The starting design was a 120-residue nanobody directed at a DUF1499 domain-containing protein from the TACK group. It sat on the target through CDR3, which ran along an exposed strand and leaned against a neighboring helix. All structures and binding effects here were computed, not measured, and may be mistaken.

Target sequence: MAYLRDEKEKLEIDFSLGKVWAAISKAVKELEWTIQEQNNSDYKLKIKTKPGFLAYSSIFHIEVNSVDENKTHMTVYAETPVTTITAMADFGRTRDRIDRFIEALAKQMNKEKNKQLTAQKNTDNKDKEHSHQ

Starting nanobody: QVQLVETGGGLVQAGGSLRLSCAASGNISRIVKMGWFRQAPGKQRELVAAITNDGTITYADSVKGRFTISRDNTKGSVYLQMNSLKPEDTAVYYCAAKALVSDVIIREYWGRGTQVTVSS

Here is the predicted structure of the unmutated complex.
């Protein structure tokens, strides 16, 4: 007997929608997963993970919404087909894949945080140079 | 990771009371907010009550004065005391938690829910 194993996760991220949107692509590339569909107007993605041992790939449905200028909400809905034969090997796998995605995303957001810190220092230095005029 | 388990649901007559409990396990020290949501058949899930780790409490207007949220920070538990229950309170009640997974990412966790049925 076959069925879908599914999990839904909600994230709140202290970055703008544009920065989060770009970071998703980088996280997916790092994981070597595949973007199957991308809607840049509605900020929706469909992503296929790599298959596992005796396991089907998961499909991630990601939706991203701006809360304000520097805060973004993301919904991750992941589904994995399983059969009675594969159900034991798939235990916890959908959750593991979500955890790996969140880790990869957090890594990209840390890189973006460091970019912001560097840019602020450069702006402060430029303001100082301008005032010497 | 955080896992949430609800208990205390059941069948009660209108005007009665129930107390829901939600036990959190795992990385409970990173929880910043916990709360209760409910979903009746054919309706959208709605916030009932929430409490932050600094003690700020929010209630839905429909339950103010009848429901009380509380939490035990040392056990990672949250409770919902529901008094003066109405048939309209009939729903599956879900415990939810928000927890930090990085400096800039908060993850939302959900329990499987507990049924509350209020008969007239």
């Amino acid at each position: 007997m076959a069925y879908l194993r599914d999990e839904k996760e909600k994230l709140e991220i202290d970055f703008s929608l544009g920065k989060v949107w770009a970071a998703i692509s980088k996280a997916v590339k790092e994981l070597e997963w595949t973007i199957q569909e991308q809607n840049n107007s509605d900020y929706k993605l469909k992503i296929k993970t790599k298959p596992g041992f005796l396991a089907y790939s998961s499909i991630f449905h990601i939706e991203v919404n701006s809360v304000d200028e520097n805060k973004t909400h993301m919904t991750v809905y992941a589904e994995t087909p399983v059969t009675t034969i594969t159900a034991m090997a798939d235990f916890g796998r959908t959750r593991d894949r979500i955890d790996r995605f969140i880790e990869a995303l957090a890594k990209q957001m840390n890189k973006e945080k460091n970019k912001q810190l560097t840019a602020q220092k450069n702006t402060d230095n430029k303001d100082k140079e301008h005032s010497h005029q | 990771q955080v896992q949430l388990v609800e208990t205390g649901g059941g069948l009660v007559q209108a005007g009665g009371s129930l107390r829901l409990s939600c036990a959190a396990s795992g990385n409970i020290s990173r929880i910043v907010k916990m709360g209760w949501f409910r979903q009746a058949p054919g309706k959208q899930r709605e916030l009932v009550a929430a409490i932050t780790n600094d003690g700020t409490i929010t209630y839905a207007d429909s339950v103010k004065g009848r429901f009380t949220i509380s939490r035990d920070n040392t056990k990672g538990s949250v409770y919902l005391q529901m008094n003066s229950l109405k048939p309209e309170d009939t729903a599956v009640y879900y415990c939810a938690a928000k927890a930090l997974v990085s400096d800039v990412i908060i993850r939302e966790y959900w329990g499987r829910g507990t049924q509350v049925t209020v008969s007239s």

Numbering runs sequentially along each chain, not by an antibody scheme. The binder's Val104, Ile106 and Glu108 made backbone hydrogen bonds with the target's Asp14, Glu12 and Lys10, respectively. Between them, Ile105 rested on the target's Leu11, Ile13, Leu105 and Ala106. Salt bridges joined the binder's Lys98 to Glu12, its Asp103 to Lys113, and its Arg107 to Glu9 and Asp99. Each variant was compared with its parent, the best design up to that point.

## Variant 1: positions 102, 103, 105 and 106

Threonine in place of Ser102, tyrosine in place of Asp103, arginine in place of Ile105 and valine in place of Ile106 were together predicted to impair binding severely. No reliable pose emerged. Arginine in the hydrophobic site of Ile105 was a plausible culprit, but the mutations were not separated.

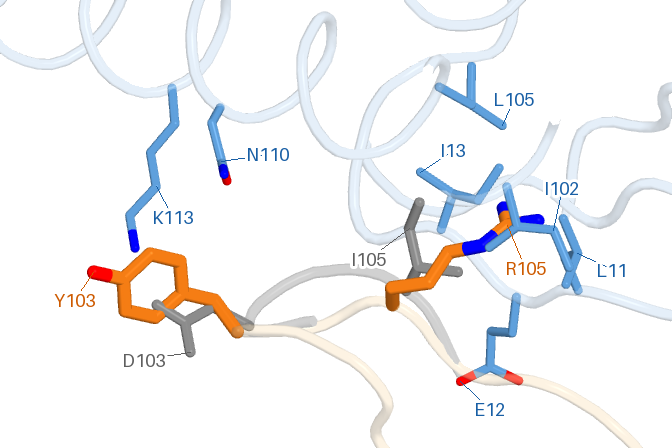
Arg105 and Tyr103 are laid onto the parent's pose near target Leu11, Ile13 and Lys113, with old side chains gray, new ones orange and target residues blue. Dashes in these pictures mark polar contacts in a single prediction; the text counts only contacts that most of the models share.

## Variant 2: position 107

Aspartate in place of Arg107 was highly unfavorable for predicted binding, and the complex could not be modelled with confidence. Arginine had paired with the target's Glu9 and Asp99 and lain against its Leu11 and Ile102. A short, negative side chain would probably lose that packing and repel both acids.

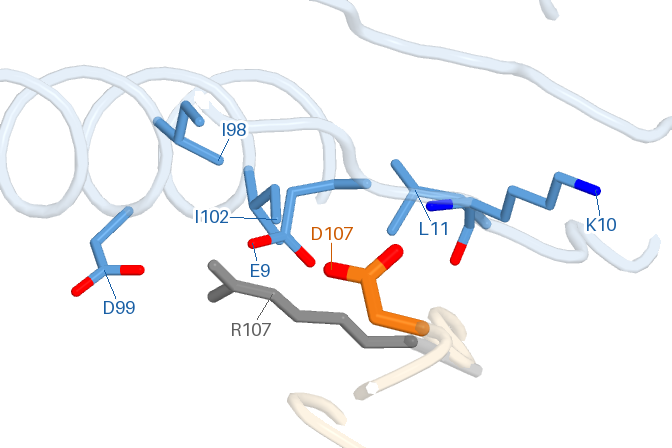
Aspartate in place of Arg107 is laid onto the parent's pose near target Glu9, Leu11 and Asp99.

## Variant 3: positions 102, 104, 106 and 107

Predicted affinity fell steeply with asparagine in place of Ser102, phenylalanine in place of Val104, valine in place of Ile106 and serine in place of Arg107. The nanobody found no convincing placement. Serine could not supply the arginine's salt bridges, though the other mutations may also have contributed.

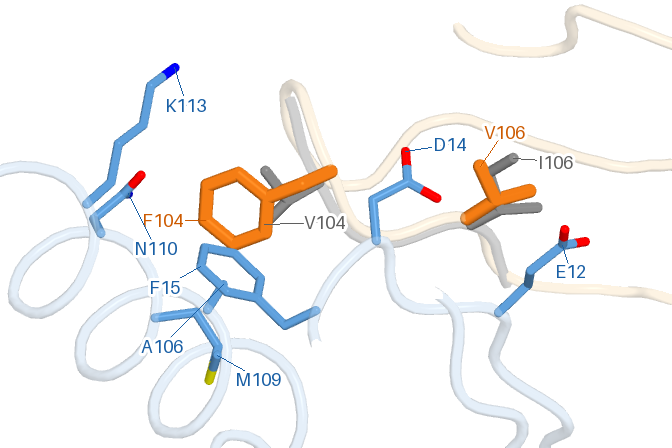
Phe104 and Val106 are shown with target Glu12, Asp14, Phe15 and Met109.

## Variant 4: positions 28, 32, 54 and 103

Threonine in place of Ile28, isoleucine in place of Val32, serine in place of Asp54 and proline in place of Asp103 were expected to weaken binding greatly. The pose was again uncertain. The first three sites, in CDR1 and CDR2, had made no lasting target contact. Proline removed the charge that paired with the target's Lys113, but this did not establish the cause.

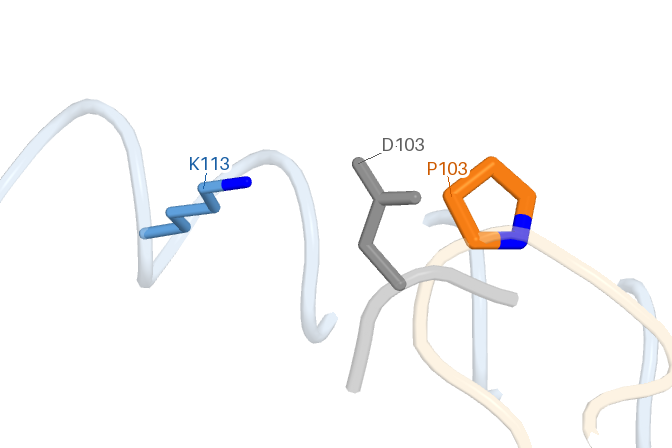
Proline in place of Asp103 is laid onto the parent's pose beside target Lys113.

## Variant 5: position 102

Tryptophan in place of Ser102 was favorable for predicted binding. Serine had only grazed the target's Ala106. Tryptophan spread over the helix at target Glu103, Ala106, Lys107 and Asn110, hydrogen bonding to Glu103 and, through the backbone, to Asn110. Neighboring binder residues also gained helix contacts.

This broader coverage apparently outweighed losing the salt bridges of the binder's Lys98 and Asp103 and the backbone bond of its Val104. The variant became the parent.

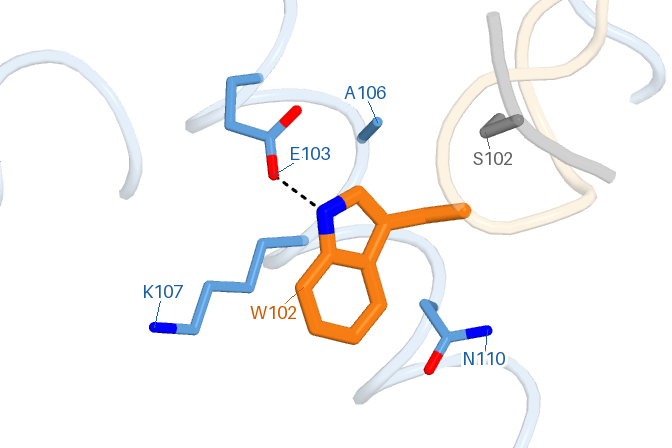
Tryptophan in place of Ser102 is shown with target Glu103, Ala106, Lys107 and Asn110.

## Variant 6: positions 58, 100, 101 and 104

Predicted affinity rose sharply with serine in place of Thr58, tyrosine in place of Leu100, isoleucine in place of Val101 and tyrosine in place of Val104. Leu100 had made no lasting contact, whereas Tyr100 lay against the target's Asp14 and hydrogen bonded to it. Tyr104 kept valine's contacts with target Phe15 and Met109, traded Ala106 for Asn110 and Lys113, and restored the backbone bond to Asp14. Ile101 left the target's Ala106 to brush its Leu11 and Ile102, while Ser58 stayed clear.

The binder's Lys98 regained its salt bridge, although Trp102 lost its hydrogen bonds. The two tyrosines seemed the likeliest contributors, but neither was tested alone. All four mutations were carried forward.

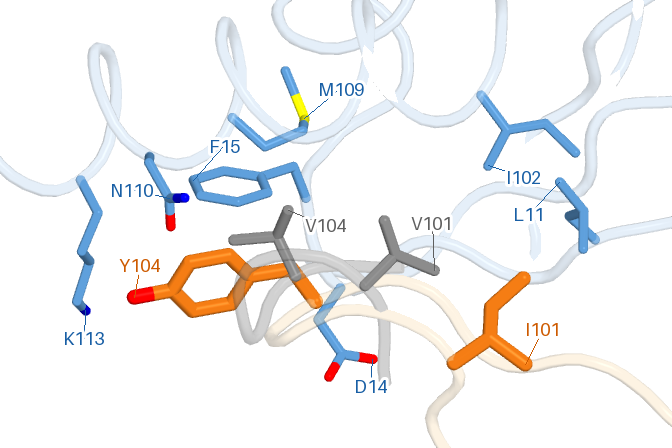
Tyr104 and Ile101 are shown with target Leu11, Asp14, Phe15, Met109 and Lys113.

## Variant 7: positions 28, 103, 106 and 108

Threonine in place of Ile28, proline in place of Asp103, serine in place of Ile106 and threonine in place of Glu108 improved modelled binding. Ser106 kept the backbone pairing with the target's Glu12 and replaced isoleucine's packing with another hydrogen bond to that residue's backbone. The binder's Ile105 gained contact with target Ile13. Positions 28 and 108 made no lasting contact before or after.

Pro103, like the aspartate in this parent, only skimmed the target's Asn110, so there was no salt bridge left to lose. Thr28 and Pro103 had both appeared in variant 4, a reminder that a group's result need not apply to each member. This variant became the parent.

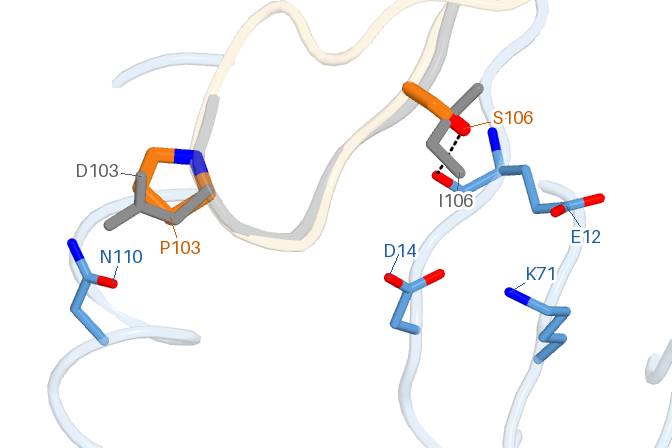
Ser106 and Pro103 are shown with target Glu12, Asp14 and Asn110.

## Variant 8: position 52

Serine in place of Thr52 was neutral for predicted binding. Neither residue at this CDR2 site engaged the target, so removing a methyl group presumably mattered little. The parent was retained.

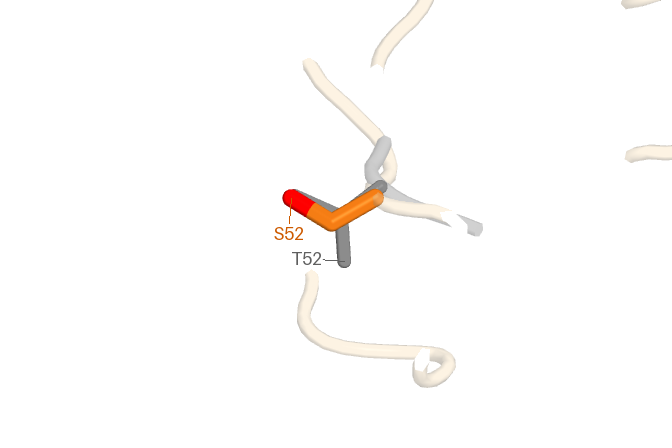
Serine in place of Thr52 is shown with no target residue close enough to draw.

## Variant 9: positions 52, 100, 101 and 104

Computed affinity dropped far below the parent's with serine in place of Thr52, leucine in place of Tyr100, valine in place of Ile101 and threonine in place of Tyr104. Leu100 lost hold of the target's Asp14, and Val101 scarcely reached its Leu11. Thr104 kept the backbone bond and the contact with target Phe15, but not Lys113. The binder's Ile105 and Arg107 also lost some packing. Since Ser52 alone had been neutral, the CDR3 mutations were probably responsible.

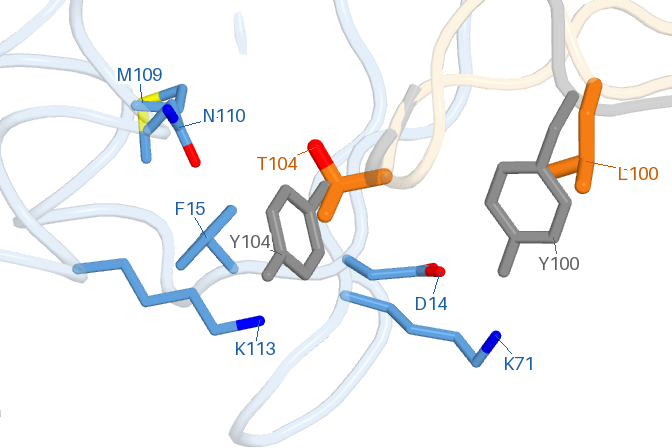
Thr104 and Leu100 are shown with target Asp14, Phe15 and Lys113.

## Variant 10: positions 100, 104, 106 and 107

Aspartate in place of Tyr100, serine in place of Tyr104, glycine in place of Ser106 and lysine in place of Arg107 were predicted to impair binding heavily. Asp100 did not engage the target's Asp14, which shared its charge. Ser104 fell short of target Lys113, and Gly106 lacked serine's extra hydrogen bond. Lys107 preserved the salt bridge to target Glu9. The backbone pairing survived too, suggesting that it was not enough without side-chain support.

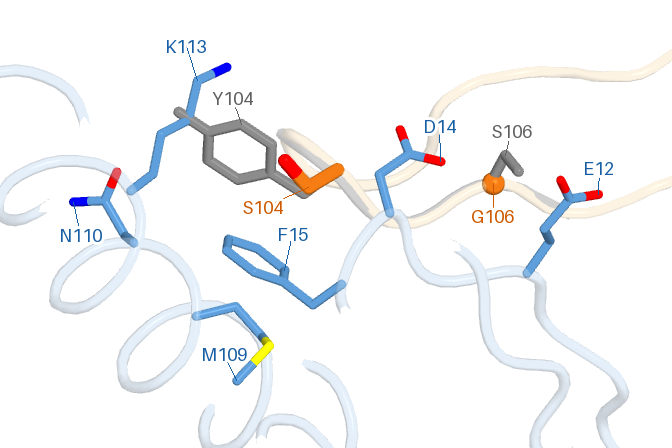
Ser104 and Gly106 are shown with target Glu12, Asp14, Phe15 and Lys113.

## Variant 11: position 104

Phenylalanine in place of Tyr104 was neutral for modelled binding. It made the same backbone bond to the target's Asp14 and lay against the same Phe15 and Lys113, so the hydroxyl appeared dispensable. Phenylalanine therefore may not have been the problem in variant 3. The parent kept tyrosine.

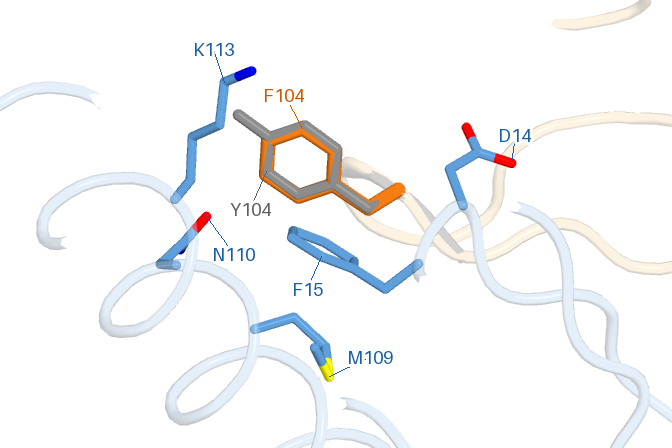
Phenylalanine in place of Tyr104 is shown with target Asp14, Phe15 and Lys113.

## Variant 12: position 105

Predicted affinity stayed about the same with leucine in place of Ile105. Leucine still touched the target's Ile13 and Ala106, and exchanged its Leu11 and Leu105 for Met109. This hydrophobic site seemed to accept either shape, and isoleucine remained.

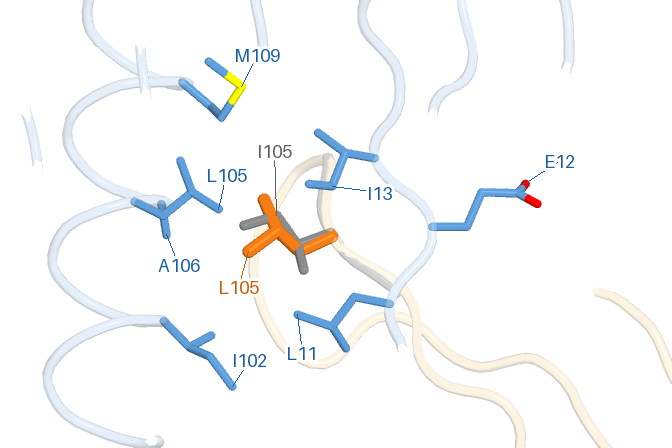
Leucine in place of Ile105 is shown with target Leu11, Ile13, Leu105, Ala106 and Met109.

## Variant 13: positions 104 to 107

Threonine in place of Tyr104, threonine in place of Ile105, asparagine in place of Ser106 and leucine in place of Arg107 were expected to damage binding badly. No dependable pose was found. An aromatic ring, a hydrophobic anchor and a positive charge disappeared at once, so no single mutation could be blamed.

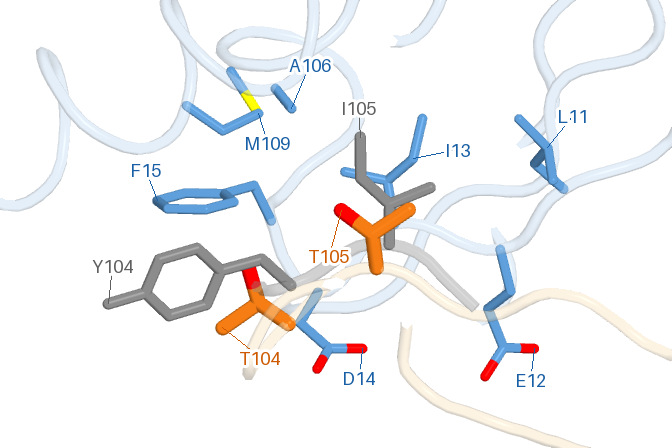
Thr104 and Thr105 are laid onto the parent's pose near target Leu11, Ile13, Phe15 and Met109.

## Variant 14: position 107

Tyrosine in place of Arg107 was strongly unfavorable for predicted binding. It touched the target's Glu9 but lost the salt bridge and the contact with Leu11, and the pose shifted. Although arginine had sat near the target's like-charged Arg95, its charge and flexible reach evidently suited this site better than a neutral ring.

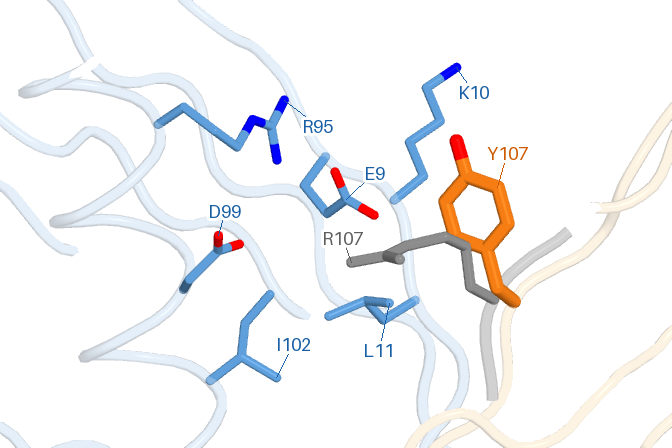
Tyrosine in place of Arg107 is shown with target Glu9, Leu11, Arg95 and Asp99.

## Variant 15: position 106

Computed affinity barely moved with leucine in place of Ser106. The backbone pairing with the target's Glu12 persisted, and packing on that residue replaced serine's extra hydrogen bond. This suggested that serine alone did not explain the gain in variant 7. The parent was kept.

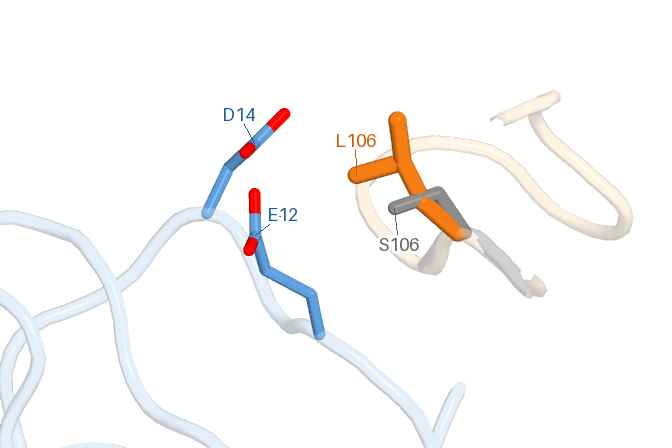
Leucine in place of Ser106 is shown with target Glu12 and Asp14.

## The resulting design

Variant 7 was the best overall, with a confidently modelled interface and far better predicted binding than the start. It carried Thr28, Ser58, Tyr100, Ile101, Trp102, Pro103, Tyr104, Ser106 and Thr108.

Final nanobody: QVQLVETGGGLVQAGGSLRLSCAASGNTSRIVKMGWFRQAPGKQRELVAAITNDGTISYADSVKGRFTISRDNTKGSVYLQMNSLKPEDTAVYYCAAKAYIWPYISRTYWGRGTQVTVSS

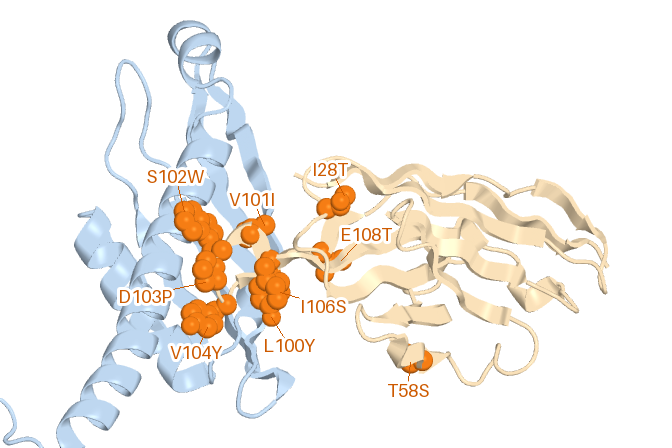
The final complex shows the target in pale blue and the binder in pale orange, with side chains that differ from the start as orange spheres.

The predictions favored a CDR3 whose backbone paired with the target's Asp14 and Glu12 through positions 104 and 106, with either serine or leucine at 106. Around that pairing, they favored tryptophan at binder position 102 against the helix, an aromatic ring at 104 against target Phe15 and Lys113, and isoleucine or leucine at 105 between strand and helix. Arginine at 107 supplied a positive charge for target Glu9, as Lys98 did for Glu12. Tyr100 on target Asp14 and Ile101 on target Leu11 belonged to the favored combination, though their separate worth was untested.

The clearest things to avoid were an acidic or aromatic residue at binder position 107. On the weaker evidence of grouped mutations, the predictions also disfavored losing the tyrosine at 100, placing small polar residues at 104, and putting polar or charged ones at 105.